A site made of exposed β-strand, hydrophobic side chains and acidic loops poses a mixed chemical problem, because a binder must cover the nonpolar surface without stranding backbone groups or charges away from water. The site here belonged to the protein-export chaperone SecB from Clostridium, and the binder was a nanobody. All structures and effects on binding described below came from computational prediction, and none was measured at the bench.

Target sequence, possibly a single domain: MSSTSIDKKIYSNLIDGLKIQNIYLNDLKLTNVNREIKGNSLSVKLDCKLDKIRNIKEKDGILEVFPNFSIQAFSDEDVLQVAFNIDIQFYIRYNIKNLADFEKIYIDTFINQNIPLNIWPYLREIISSLSTRIGFPALVIDPFTIKR

Starting nanobody: QVQLQESGGGLVQAGGSLRLSCAASGNISSIKHMGWYRQAPGKERELVASIKRDGSANYADSVKGRFTISRDNAKNTVYLQMNSLKPEDTAVYYCAALPRRRGPNTVVDGDLFQYWGQGTQVTVSS

Backbone model:
């Protein structure tokens, strides 16, 4: 019927056969640190650019993805001024049982919904630790919620 | 919940002036900043001015010296006085509000300002 509709039982089977093999940091840029910013309160804009670069070895049940996140921190006192930027790319390797049996719509759904969920704790830690290392308050991003 | 209503847009000749108004209603005590964005055809929305509750204002470089943001706290209304208007100022102007938040102020895949008006058209003819 609808091409955007998925069978929840089929999706549950994908998740049941899922293992995360690796989560690695692949690229990191911290730029535009502004030492003239006054005040310690920050507002953060986080853009999730789920990287469509993927390597799928269906016979081996392997899915590799490179999600990208762009973080802009702004002074709450001067919301037109950037305090710093962080750009982060992760590498994630999944093993998915019977990967070749799933239609593309299930793989795309997994990428858009589960990959951010899996990576969020790592993203949170890196943002917080980098923020304090450069002399700003620790930034702790909110829990991830599924978009749509 | 905060509702924002813009007014004052219209057609004006280059060099002219317009004054936009934005009336806020609802849970207005939660608002930390108010501001004006604009979006020209085919361009991304940009923040041009913001104002705190205490009246402190900030401006984008493109409008400094020509635009003035102000507020009337008794009326819960924010104004944008636009002087020396240029054709490149033609855009839909949006009033926006940034609420005070508990905990980290993080926006995912969105704009920092959370509440938006419906927009008012400003057209500056040459």
């Amino acid at each position: 019927m609808s091409s955007t509709s998925i069978d929840k039982k089929i999706y549950s089977n994908l998740i049941d056969g899922l293992k995360i093999q690796n989560i690695y940091l692949n690229d990191l840029k911290l730029t535009n640190v502004n030492r003239e910013i006054k005040g310690n309160s920050l507002s953060v804009k986080l853009d999730c650019k789920l990287d469509k670069i993927r390597n799928i070895k269906e016979k081996d049940g392997i899915l590799e993805v490179f999600p990208n996140f762009s973080i802009q921190a702004f002074s709450d006192e001067d919301v037109l001024q950037v305090a710093f930027n962080i750009d982060i790319q992760f590498y994630i390797r999944y093993n998915i049982k019977n990967l070749a049996d799933f239609e593309k719509i299930y793989i795309d759904t997994f990428i858009n919904q589960n990959i951010p969920l899996n990576i969020w704790p790592y993203l949170r830690e890196i943002i917080s630790s980098l923020s304090t290392r450069i002399g700003f308050p620790a930034l702790v991003i909110d829990p991830f919620t599924i978009k749509r | 919940q905060v509702q924002l209503q813009e007014s004052g847009g219209g057609l004006v000749q280059a060099g002219g002036s317009l004054r936009l108004s934005c009336a806020a209603s609802g849970n207005i005590s939660s608002i930390k900043h108010m501001g004006w964005y604009r979006q020209a055809p085919g361009k991304e929305r940009e923040l041009v001015a913001s104002i705190k509750r205490d009246g402190s204002a900030n401006y984008a470089d493109s409008v400094k010296g020509r635009f003035t943001i102000s507020r009337d706290n008794a009326k819960n209304t924010v104004y944008l006085q636009m002087n020396s208007l240029k054709p490149e100022d033609t855009a839909v102007y949006y009033c926006a509000a940034l609420p005070r938040r508990r905990g980290p102020n993080t926006v995912v895949d969105g704009d920092l300002f959370q509440y938006w008006g419906q927009g008012t058209q400003v057209t500056v003819s040459s």

Numbering runs sequentially along each chain, without an antibody scheme. In the starting model, the nanobody's CDR3 loop formed backbone hydrogen bonds with the SecB strand at V44 and L46, while K32 of CDR1 and K52 of CDR2 formed salt bridges with SecB D76 and E77, respectively. Each substitution was made in the working design, meaning the best nanobody so far.

P104D replaced a CDR3 proline that grazed SecB V140 and D142. The design matched the starting nanobody in silico and was set aside. The aspartate brushed SecB S41 and V140, and the loop lost a backbone hydrogen bond to SecB V44 while gaining one to L46, so gains and losses may have cancelled.

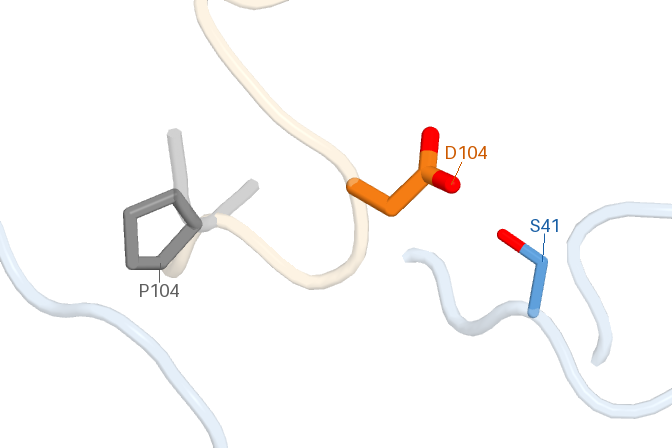
P104D near SecB S41, with the old binder laid onto the new pose, the old side chain gray, the new one orange and target residues blue. Here and below, any dashes link polar atoms that lie close in one sampled model; a bond that most other predictions lack is treated as absent in the text.

T106N changed a CDR3 threonine that rested against SecB V44 and I141. This design underperformed in silico and could not be placed reliably on the target. Asparagine lacks threonine's methyl group and branched shape, which probably suited those nonpolar neighbours.

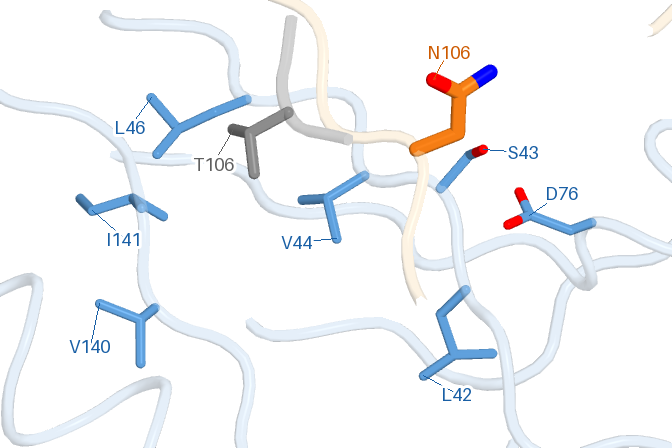
T106N laid onto the earlier pose, near SecB V44, L46 and I141.

In CDR2, K52N removed the lysine that lay against SecB E77 and paired with its charge. Computed performance was about level, and the lysine stayed. Asparagine scarcely reached E77, and the bridge from binder K32 to SecB D76 also disappeared, suggesting that these charge pairs were dispensable at this stage.

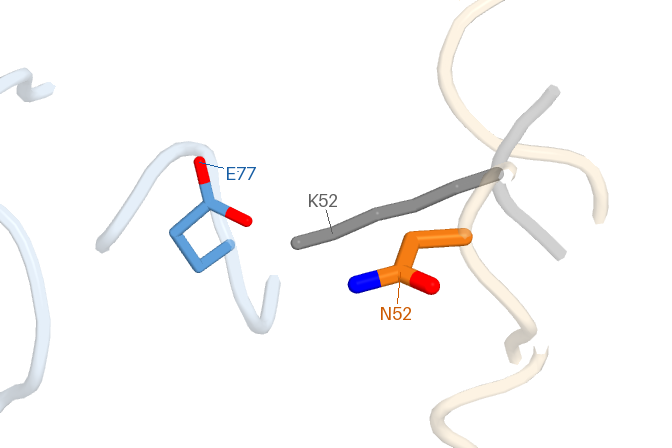
K52N beside SecB E77.

L98M exchanged a CDR3 leucine in marginal contact with SecB V79. The result outperformed the start in silico and became the working design. Methionine only skimmed SecB S43, D76 and V79, so the benefit may have been indirect. Binder N58 gained a hydrogen bond to SecB K38, and binder N105 traded its contacts with SecB S43 and V44 for the L42 backbone and P137.

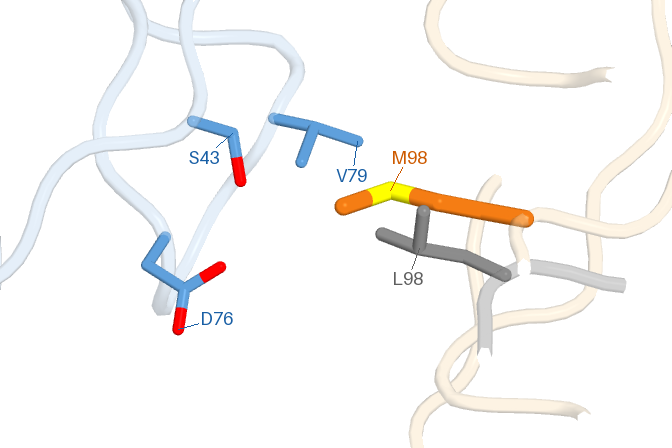
L98M with SecB S43, D76 and V79.

S50D put a carboxylate in CDR2, where serine had lightly touched SecB V79 and L80. In silico, it underperformed the working design. The aspartate sat close to SecB D78, making repulsion between like charges the likely cause.

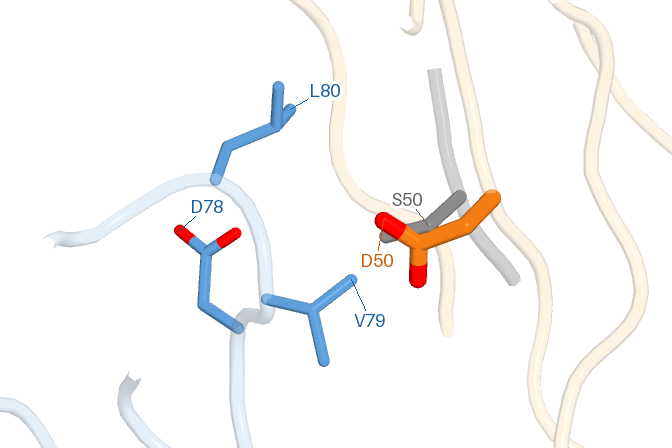
S50D with SecB D78, V79 and L80.

H33K replaced the CDR1 histidine that hydrogen-bonded to the backbone of SecB D76. The design underperformed by a wide margin in silico, and its binding geometry was uncertain. A positive charge might seem suited to an acidic loop, but a long, flexible lysine probably could not reproduce the compact ring's hydrogen bond.

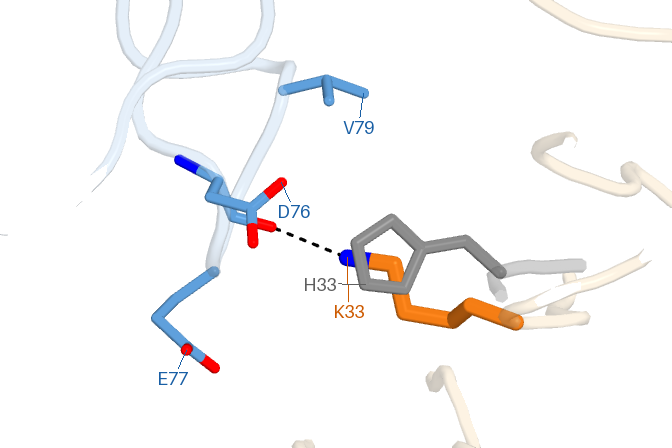
H33K with SecB D76, E77 and V79.

G110F added an aromatic ring to a CDR3 glycine whose backbone, in the working design, hydrogen-bonded with that of SecB L46. It underperformed severely in silico. No dependable pose emerged, possibly because the ring left the two backbones no room to meet.

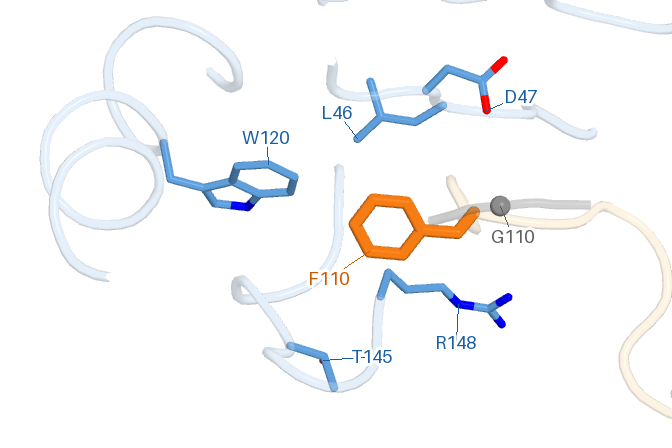
G110F with SecB L46, D47 and W120.

G110T placed a smaller, polar side chain at the same backbone contact with SecB L46. This design also fell far short in silico, with no settled placement. Together, the two substitutions suggested that the position needed glycine's tiny size or its unusual freedom of backbone angles.

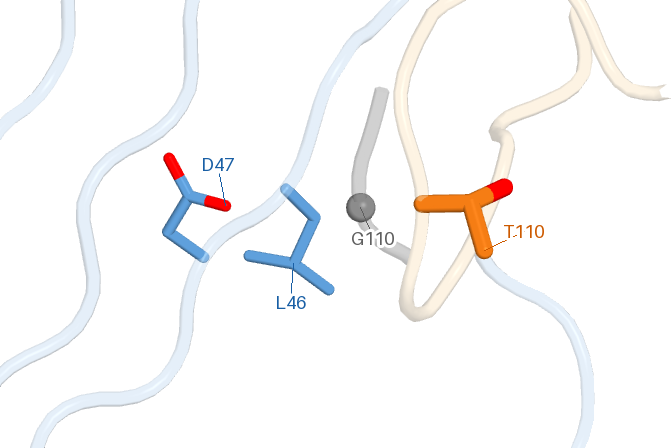
G110T with SecB L46 and D47.

D109G stripped the side chain from the adjacent CDR3 aspartate, which by now made only glancing contact with SecB L46 and K147. The working design outperformed it in silico. Glycine kept just a faint contact with L46, and its flexibility may have loosened the loop while offering nothing to bury.

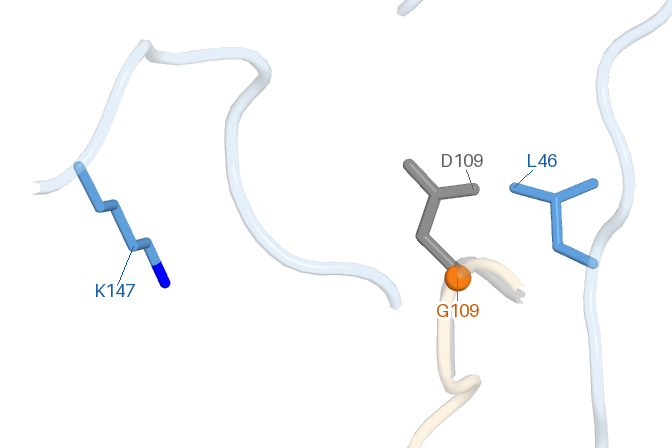
D109G with SecB L46 and K147.

D109W swapped that same aspartate, at the fringe of SecB L46 and K147, for the largest side chain. The computed outcome was essentially a tie, so the working design stood. Tryptophan packed against SecB C48, W120 and F144, and the contacts alone did not explain why this brought no gain.

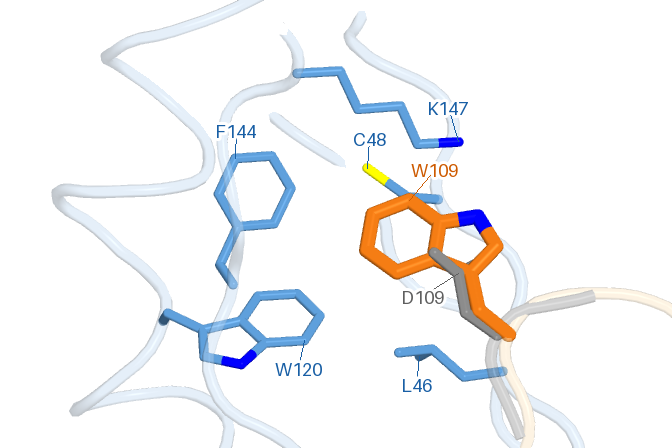
D109W with SecB C48, W120 and F144.

N105F altered a CDR3 asparagine that hydrogen-bonded to the SecB L42 backbone, lay against P137 and paired its own backbone with V140. The design underperformed heavily in silico and had no trustworthy pose. Phenylalanine cannot supply the side-chain hydrogen bond, and its bulk may also have disturbed the backbone pairing.

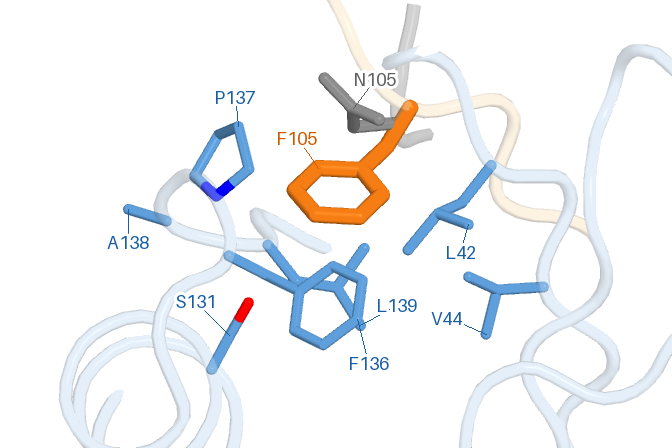
N105F with SecB L42, V44 and P137.

D109L returned to the aspartate lying loosely by SecB L46 and K147. This design outperformed the working design in silico and replaced it, carrying M98 along. Leucine packed against SecB L46. A medium-sized hydrophobic side chain plausibly fitted that surface, whereas glycine could not cover it and tryptophan settled against other residues.

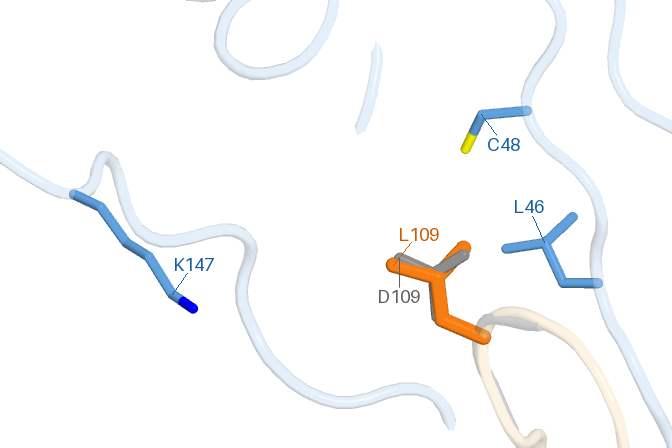
D109L with SecB L46, C48 and K147.

F113L trimmed the CDR3 phenylalanine that rested on SecB V79. Although the side chain remained hydrophobic, the design greatly underperformed in silico. Its position on the target was unresolved, but the loss suggested that the ring's size and flat shape mattered, either against V79 or in supporting the loop.

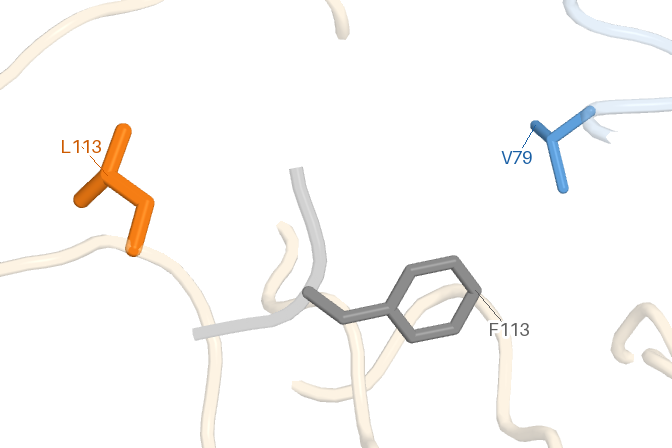
F113L laid onto the earlier pose, beside SecB V79.

N58W enlarged a CDR2 asparagine that hydrogen-bonded to SecB K38 and leaned on D78. In silico the design underperformed sharply, yielding no convincing complex. A bulky indole was probably a poor replacement for a small amide among these charged residues.

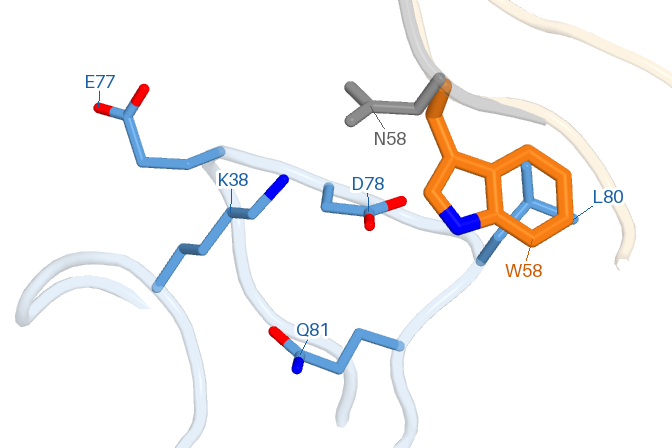
N58W laid onto the earlier pose, near SecB K38, D78 and L80.

G103R gave a long, positive side chain to a CDR3 glycine with no consistent target contact. It outperformed the working design in silico and was kept alongside M98 and L109. The arginine took over a salt bridge to SecB D142 from binder R102, perhaps reaching it from a better angle. Added contacts may also have helped, as binder K32 and K52 engaged SecB E77 further and binder H33 packed against SecB V79.

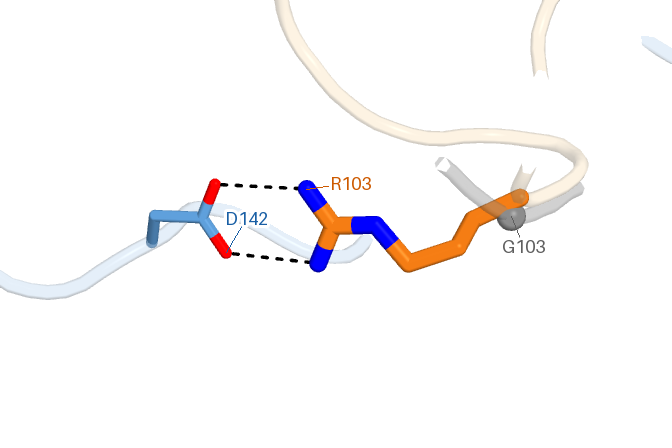
G103R beside SecB D142.

D111E lengthened the CDR3 aspartate that formed a salt bridge with SecB K45. Performance in silico was about unchanged, and aspartate was retained. Glutamate made the same bridge, so the exact reach of the charge seemed to matter little.

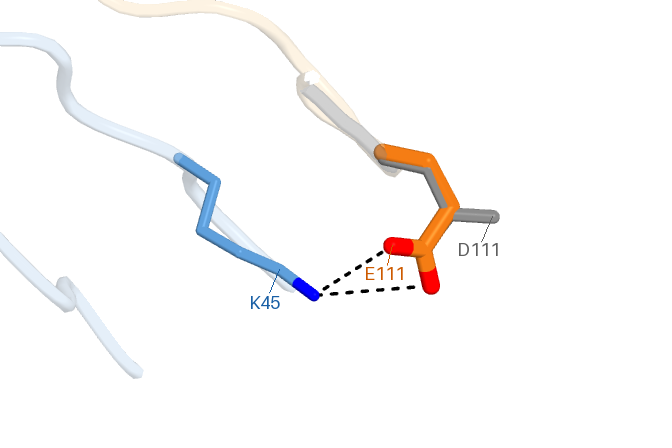
D111E beside SecB K45.

The best design combined L98M, D109L and G103R. It far outperformed the starting nanobody in silico, and its interface was predicted with confidence.

Its sequence: QVQLQESGGGLVQAGGSLRLSCAASGNISSIKHMGWYRQAPGKERELVASIKRDGSANYADSVKGRFTISRDNAKNTVYLQMNSLKPEDTAVYYCAAMPRRRRPNTVVLGDLFQYWGQGTQVTVSS

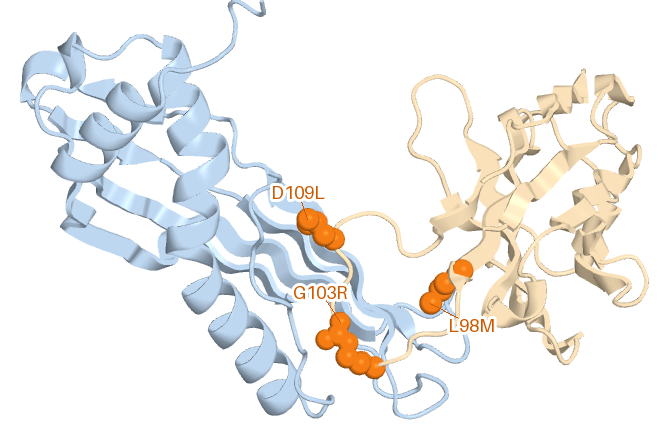
The whole final complex, with SecB pale blue, the nanobody pale orange and the side chains from L98M, G103R and D109L as orange spheres.

Overall, the predictions favored a CDR3 that paired its backbone with the target, through N105 and V107 at SecB V140 and through V108 and G110 along the V44 to L46 strand. Binder V107 and L112 supplied hydrophobic packing around that pairing. The preferred nanobody residues were methionine at 98, asparagine at 105, threonine over asparagine at 106, leucine at 109, glycine at 110 and phenylalanine at 113. Complementary charges completed the loop, with arginine at 103 facing SecB D142 and either acid at 111 facing SecB K45.

At the target's acidic loop, the predictions favored keeping binder H33 and N58, while K32 and K52 provided salt bridges that appeared less critical. The nanobody changes to avoid were an acid at 50, lysine at 33, bulky aromatics at 58 or 105, glycine at 109, a side chain at 110 and loss of the ring at 113.